Picture a patch of protein surface that asks for two things at once. Leucines, a valine and an isoleucine (L4, L63, L70, L71, L82, V92, I94) offer grease. Threaded among them are polar and acidic groups: E67, D73, Q76, S80 and Q83. Small residues such as G75, A77 and G79 leave little side chain to grip. A binder must bury its oily side chains without stranding the polar groups beside them.

The target is an EthD family reductase from Chloroflexota, and the sequence shown may be one domain of it. The binder is a nanobody, a single antibody domain that reaches out with three loops, CDR1, CDR2 and CDR3. Residues are counted sequentially along each chain. Structures and changes in binding alike are computed here, not measured, and whether any of these designs really binds is unknown.

Target: MYKLVIIVPRQSVIHSLQEHWPKFLHLAERMPGLVRESHTRPHTYLYGMQRLELIQEFYFPDLPALEAALLSDVGQAAGSMLQEITGGRVTVLIAEHMEASLPIEATDAA

Starting nanobody: QVQLQESGGGLVQAGGSLRLSCAASGSGVLFSIVGWYRQAPGKQREFVAISRVTRTTYAGSVKGRFTISRDNAKNTVYLQMNSLEPEDTAVYYCNVQKSSKDYWGQGTQVTVSA

Predicted starting complex, target first:
């Protein structure tokens, strides 16, 4: 699976971000081929100098689907809005996503 | 709507380097297809470099010598031109493809002397 990762640093354009972030999410959620999204807010820093406001992720089945989504009219508009509301002070990357579930509890009848 | 302004052209000796800039305004170009084209006197405009989301393509005559890049904080596209040859003399144009429309700058002159 592939994902678009948006990393927003603390301090930049916080007023514009809070006001416009819901509009950005509403737009970006309409990208073709989107499988799921996640929103992460840092709670406690254990080490490091970079302070983040949030991490937003958008998941796609594969890299071609992600590329097609970004090149779509919706993806193009979302990219422009992201640049506007962050003042371009944002990290945006494409990543391969791999995950596994670990056994947590026993099941009854299985 | 996107407005594009190229800069960084000039006169340079063969073997030299130049960096062209293309400042975009009116809209962000983060996920847009961006490119550089050139037109020498008496010739048709020709492809130089195109940057898509994950892939970059160069004309054969400039591959290995030219590099397209972006600075999203400045909404600016660059063309680094190394090992310049007299045959690279042309007006260089920035192009942005966004929402099924093409946007062009007015061009910047690059002249490479022997």
């Amino acid at each position: 699976m592939y994902k678009l990762v948006i990393i927003v640093p603390r301090q930049s354009v916080i007023h514009s971000l809070q006001e416009h972030w819901p509009k950005f999410l509403h737009l970006a959620e309409r990208m073709p081929g989107l499988v799921r999204e996640s929103h992460t807010r840092p709670h406690t820093y254990l080490y490091g100098m970079q302070r983040l406001e949030l991490i937003q992720e958008f998941y796609f089945p594969d890299l071609p689907a992600l590329e097609a989504a970004l090149l779509s009219d919706v993806g193009q508009a979302a990219g422009s809005m992201l640049q506007e509301i962050t003042g371009g002070r944002v990290t945006v990357l494409i990543a391969e996503h791999m995950e596994a579930s670990l056994p947590i509890e026993a099941t009854d009848a299985a | 709507q996107v407005q594009l302004q190229e800069s960084g052209g000039g006169l340079v000796q063969a073997g030299g380097s130049l960096r062209l800039s293309c400042a975009a305004s009116g809209s962000g170009v983060l996920f847009s297809i961006v490119g550089w084209y050139r037109q020498a006197p008496g010739k048709q405009r020709e492809f130089v470099a195109i940057s898509r989301v994950t892939r970059t393509t160069y004309a054969g005559s400039v591959k290995g010598r030219f590099t397209i890049s972006r600075d999203n904080a400045k909404n600016t596209v660059y063309l680094q031109m190394n090992s310049l040859e007299p045959e690279d003399t042309a007006v260089y144009y920035c192009n942005v493809q966004k929402s099924s429309k093409d946007y062009w700058g007015q061009g910047t002159q690059v002249t490479v002397s022997a």

This nanobody is our first reference. Its CDR1 does much of the touching: F31 sits against target L4, L70, G79 and V92, while the backbones of G28, V29, L30 and F31 hydrogen-bond to S80, Q83 and Q76. Each variant changes the current reference.

## Variant 1: T54I + S99G

In CDR2, T54 rests on target L63 and hydrogen-bonds to E67. In CDR3, S99 only grazes D73 and Q76. Introducing T54I + S99G is predicted to raise binding to the target, so both changes carry forward. I54 now lies against L63 and E67, trading a hydrogen bond for a larger oily surface, which plausibly suits L63. Neighbouring S100 also gains a backbone hydrogen bond to D73. The two changes came together, so neither earns the credit alone.

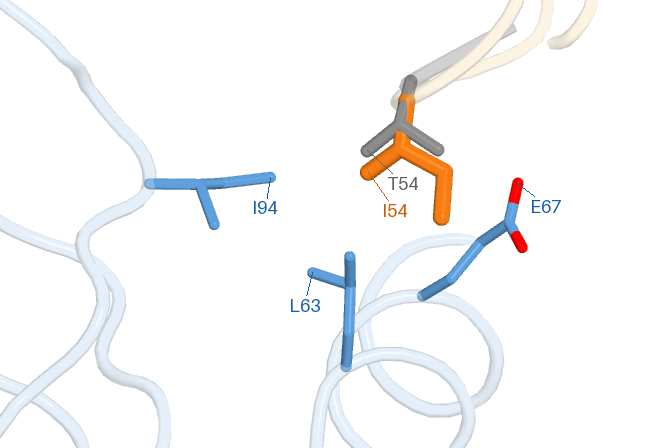
Close-up of T54I, with the old side chain in gray, the new one in orange and target residues L63, E67 and I94 in blue. The close-ups each come from a single predicted structure, whose polar contacts are dashed; the text goes by what most predictions agree on, which may be fewer bonds.

## Variant 2: L30V + I54V

Both changes shorten an oily side chain. L30, in CDR1, covers target Q83 and hydrogen-bonds to it through its backbone; I54 touches L63 and E67. Under the L30V + I54V variant, interaction with the target is predicted to be strongly disfavoured, and the reference stands. The model finds no dependable placement for the variant, so there are no new contacts to read. Lost oily surface may contribute, but the two positions can't be separated.

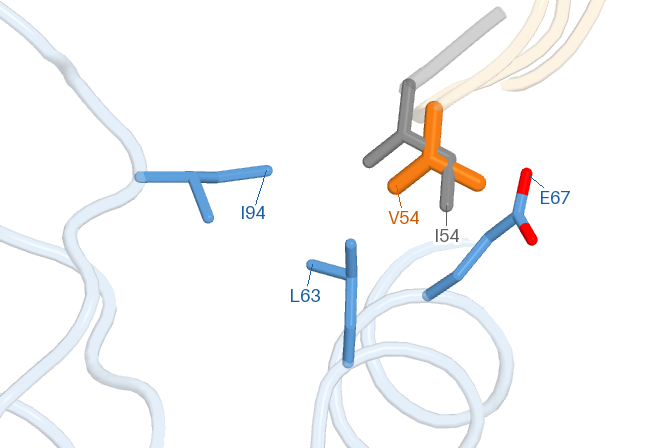
Close-up of I54V, laid onto the earlier design's pose, near target L63, E67 and I94.

## Variant 3: V29L + I54S + S100D

V29 gives a backbone hydrogen bond to Q83, I54 covers L63 and E67, and S100 gives a backbone hydrogen bond to D73. With V29L + I54S + S100D, binding is predicted to weaken, and the reference is kept. L29 retains its bond, and S54 even gains one to E67. But D100 loses its hold, and G28 drops its bond to S80. One likely factor is charge: D100 puts a second acid near D73.

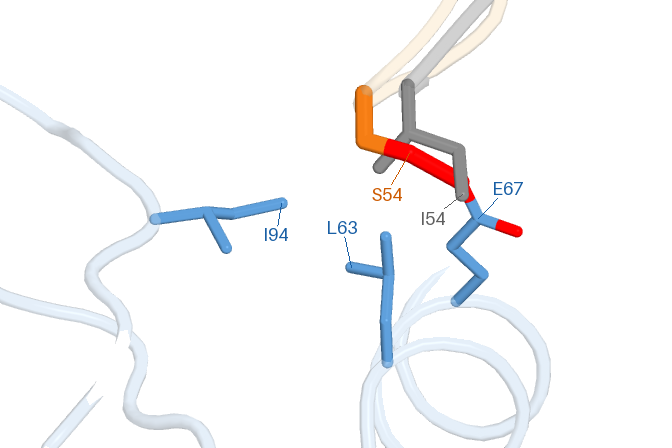
Close-up of I54S, with target residues L63, E67 and I94.

## Variant 4: S32N + S100T

S32, in CDR1, hydrogen-bonds to target Q76; S100 again offers its backbone to D73. Introducing S32N + S100T is predicted to lower binding to the target, so neither change is adopted. N32 still bonds to Q76, while T100 makes only slight contact with D73. The missing hydrogen bond at 100 is a reasonable suspect, though not a proven one.

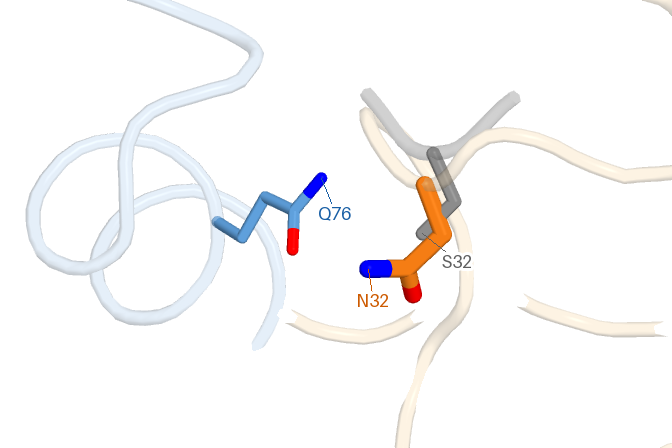
Close-up of S32N beside target Q76.

## Variant 5: G28N + S100T

G28 has no side chain and hydrogen-bonds to target S80 through its backbone. S100 bonds to D73, as before. Under the G28N + S100T variant, interaction is predicted to be strongly disfavoured, and the reference remains. N28 does find S80 and Q83, and K98 gains a bond to Q76. Yet V29 and L30 both lose their backbone bonds to Q83, and T100 has no lasting contact. Perhaps the added bulk at 28 disturbs its neighbours.

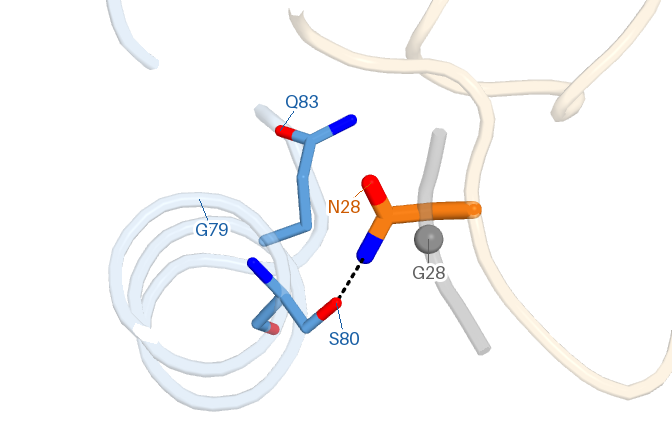
Close-up of G28N, with target residues G79, S80 and Q83.

## Variant 6: L30R + G99R

Two arginines arrive together. L30 covers target Q83 and bonds to it through its backbone; G99 lightly brushes L71, D73 and Q76. With L30R + G99R, binding is predicted to weaken greatly, and the reference is unchanged. No trustworthy pose emerges. Swapping an oily side chain for a charged one at 30 may be costly, but the contacts can't confirm it or apportion blame.

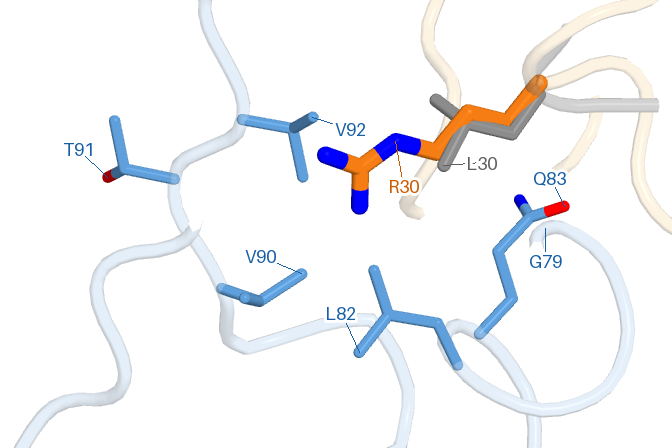
Close-up of L30R, laid onto the earlier design's pose, near target residues including L82, Q83 and V92.

## Variant 7: L30A + F31I

Stay in CDR1. L30 keeps its place over Q83, and F31 sits among L4, L70, G79 and V92 while its backbone bonds to Q76. Introducing L30A + F31I is predicted to lower binding to the target by a wide margin, so both changes are dropped. The model again fails to settle on a placement. Both changes remove oily bulk, and one removes an aromatic ring, a likely but unseparated cause.

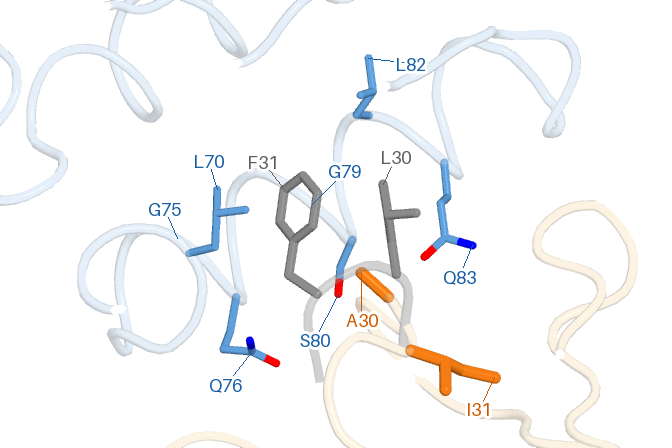
Close-up of L30A and F31I, laid onto the earlier design's pose, near target residues including L70, Q76 and Q83.

## Variant 8: I54T + G99R

Threonine returns to 54, where I54 touches L63 and E67, and arginine to 99, where G99 has only passing contacts. Under the I54T + G99R variant, interaction with the target is predicted to be disfavoured, and the reference holds its place. T54 hydrogen-bonds to E67 but no longer reaches L63. R99 meets Q76, while S100 gives up its bond to D73. Less oily surface at 54 may matter here.

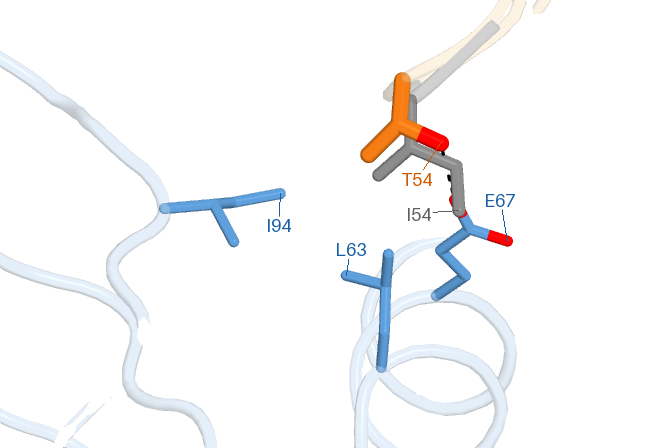
Close-up of I54T, with target residues L63, E67 and I94.

## Variant 9: K98F + G99R

In CDR3, K98 lies on target Q76, its side chain hydrogen-bonding to that residue's backbone and to S80. G99 beside it touches little. With K98F + G99R, binding is predicted to improve, and both changes join the reference. F98 spreads over Q76 and S80; R99 reaches D73 and A77, with a backbone bond to Q76. I54 now also touches I94. S27 and S32 lose their hydrogen bonds, so this is a trade. Arginine's positive charge plausibly suits acidic D73.

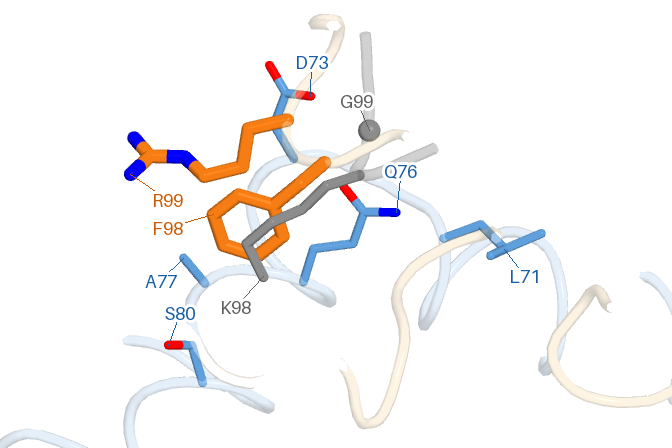
Close-up of K98F and G99R, with target residues L71, D73, Q76, A77 and S80.

## Variant 10: I54F + R99L

I54 touches L63, E67 and I94, and R99 touches D73 and A77. Introducing I54F + R99L is predicted to leave binding to the target about the same, so the reference is retained. F54 keeps L63 and E67 but not I94, and L99 lies against D73, Q76 and A77. R52 gains a salt bridge to E67, while N72, in the framework, loses its backbone bond to Q83. Gains and losses may simply offset.

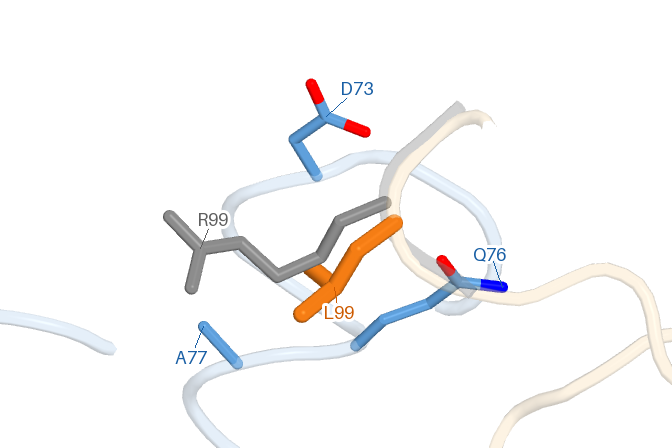
Close-up of R99L, with target residues D73, Q76 and A77.

## Variant 11: G28A + I33V + I54E

G28 bonds to S80 through its backbone, I33 rests on L71, and I54 sits by L63, E67 and I94. Under the G28A + I33V + I54E variant, interaction is predicted to be strongly disfavoured, and the reference stays. E54 still touches L63 but brings a negative charge close to acidic E67, where repulsion is likely. A28 and V33 make only faint contacts, and V29 loses its bond to Q83, so E54 need not be the sole cause.

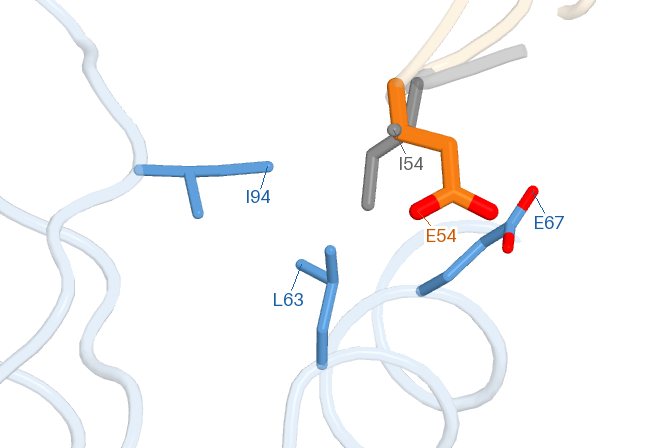
Close-up of I54E, with target residues L63, E67 and I94.

## Variant 12: F31I + I33V

F31 now touches Q76 as well as L4, L70, G79 and V92; I33 rests on L71. With F31I + I33V, binding is predicted to weaken greatly, and neither change is kept. There is no reliable pose to inspect. Isoleucine is oily but lacks the flat ring of phenylalanine, which may be what this spot misses.

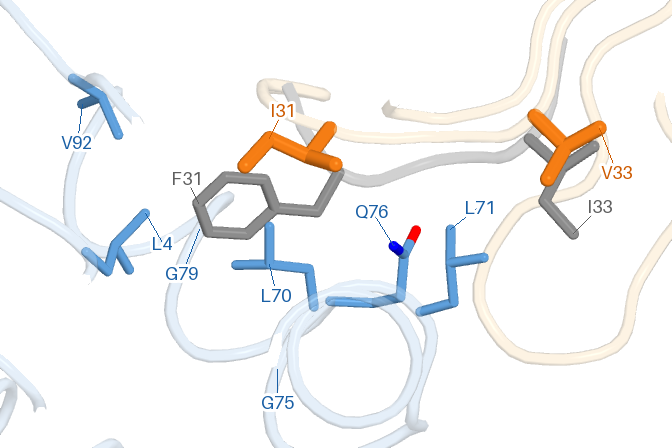
Close-up of F31I and I33V, with target residues including L4, L70, L71 and V92.

## Variant 13: F31V + S100K

F31 is in the same oily pocket, and S100 hydrogen-bonds to D73. Introducing F31V + S100K is predicted to lower binding to the target by a large margin, leaving the reference as it was. V31 keeps its backbone bond to Q76 but loses L4, L70 and V92, as expected of a much smaller side chain. K100, despite its opposite charge, makes only glancing contact with D73.

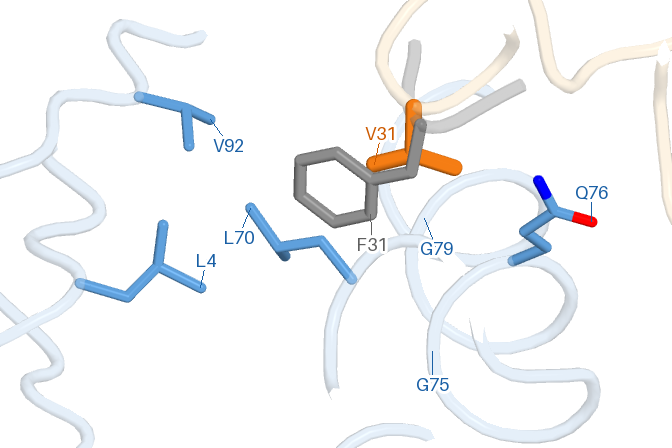
Close-up of F31V, with target residues including L4, L70, Q76 and V92.

## Variant 14: G28E + S32N + I54L

G28 bonds to S80, S32 now only skims Q76, and I54 covers L63, E67 and I94. Under the G28E + S32N + I54L variant, interaction is predicted to be strongly disfavoured, and the reference persists. The model can't place this one with confidence, so the contacts don't tell us why. I54L hardly alters oiliness or size; a bulky, charged side chain replacing G28 is the more drastic change.

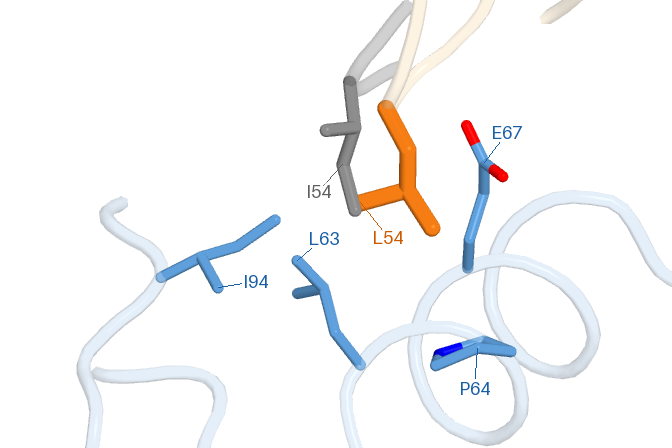
Close-up of I54L, laid onto the earlier design's pose, near target L63, P64, E67 and I94.

## Variant 15: S27D + F31V

S27 sits at the edge of CDR1, in slight contact with S80, while F31 fills its oily pocket. With S27D + F31V, binding is predicted to weaken greatly, and both changes are discarded. Again no dependable pose appears. The smaller side chain at 31 is a plausible contributor; the part played by D27 stays unknown.

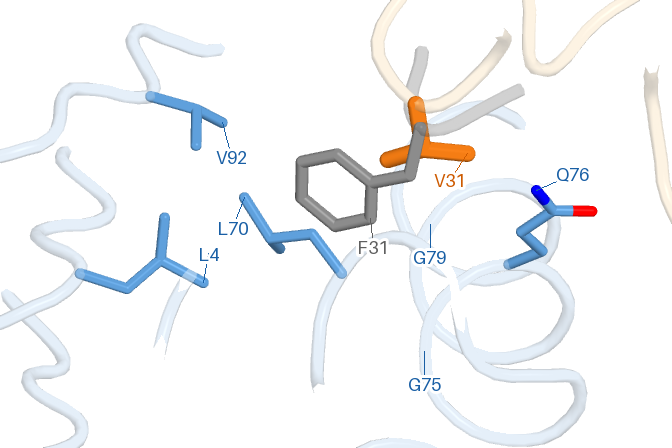
Close-up of F31V, with target residues including L4, L70, Q76 and V92.

## Variant 16: G28W + F98W

Two tryptophans. G28 bonds to S80 through its backbone, and F98 covers Q76 and S80. Introducing G28W + F98W is predicted to lower binding to the target, so the reference is unaltered. R52 and R99 gain salt bridges to E67 and D73, and W28 covers Q83. Against that, V29 and L30 lose their backbone bonds to Q83, and W98 no longer touches S80. Bulk at 28 may again be the trouble.

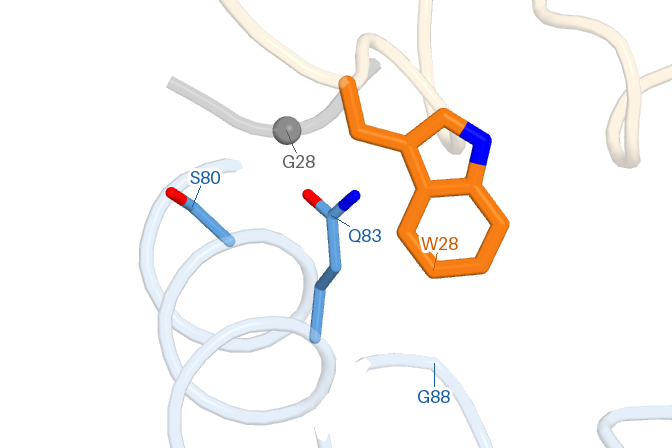
Close-up of G28W, with target residues S80, Q83 and G88.

## Variant 17: V29I + V53I + T57D

V29 bonds to Q83 through its backbone, V53 lies on L70 and L71, and T57, in CDR2, has no lasting contact. Under the V29I + V53I + T57D variant, interaction with the target is predicted to be favoured, and all three changes are adopted. The listed contacts at these positions don't change, so they don't explain the gain. A slightly larger oily side chain at 53 may cover the leucines better.

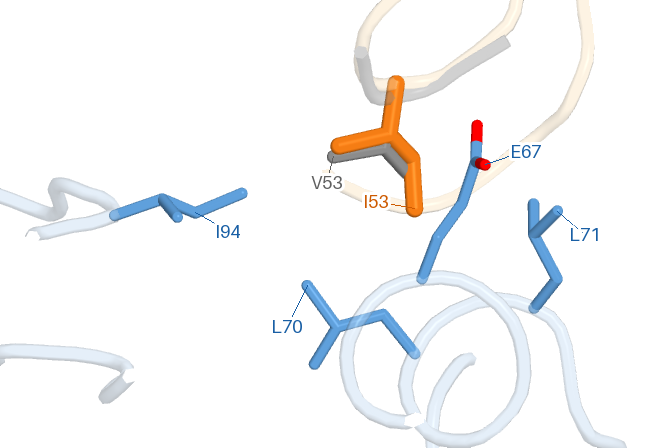
Close-up of V53I, with target residues E67, L70, L71 and I94.

## What this target wants

The last reference is the best design overall, and it is predicted to bind far better than the starting nanobody. It carries V29I, V53I, T54I, T57D, K98F and S99R, the last reached by way of glycine.

Final nanobody: QVQLQESGGGLVQAGGSLRLSCAASGSGILFSIVGWYRQAPGKQREFVAISRIIRTDYAGSVKGRFTISRDNAKNTVYLQMNSLEPEDTAVYYCNVQFRSKDYWGQGTQVTVSA

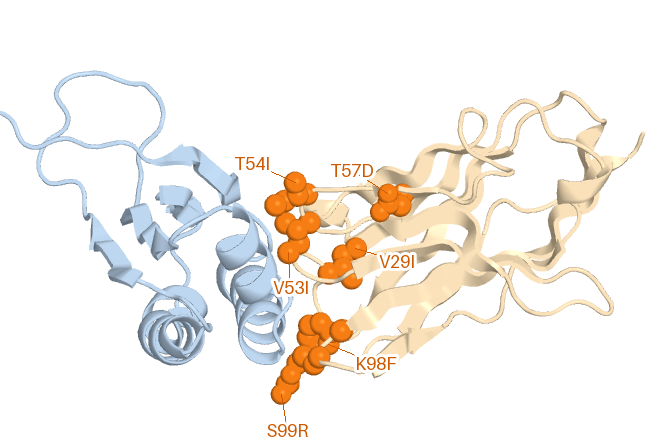
The whole final complex, with the target in pale blue, the binder in pale orange and the side chains that differ from the start as orange spheres.

The predictions favour a binder with an oily core and a polar rim. At 31 they favour phenylalanine, set among L4, L70, G79 and V92; every variant with isoleucine or valine there falls far behind, though always with a second change. Leucine at 30 and isoleucine at 33 look worth keeping, with the same caveat.

At 28, glycine is favoured: asparagine, alanine, glutamate and tryptophan all appear in weaker variants, often alongside lost backbone bonds to Q83. At 53 and 54, isoleucine suits the leucines. Serine, threonine and glutamate at 54 all come with weaker predictions, and a negative charge beside E67 is the clearest thing to avoid. Phenylalanine at 54 came out level when paired with R99L.

In CDR3, phenylalanine at 98 and arginine at 99 arrived together, so their shares are unknown, and arginine at 99 did not rescue variants with L30R or I54T. Serine at 100 is best left alone: aspartate, threonine and lysine there all came in weaker variants. The contribution of aspartate at 57 remains open.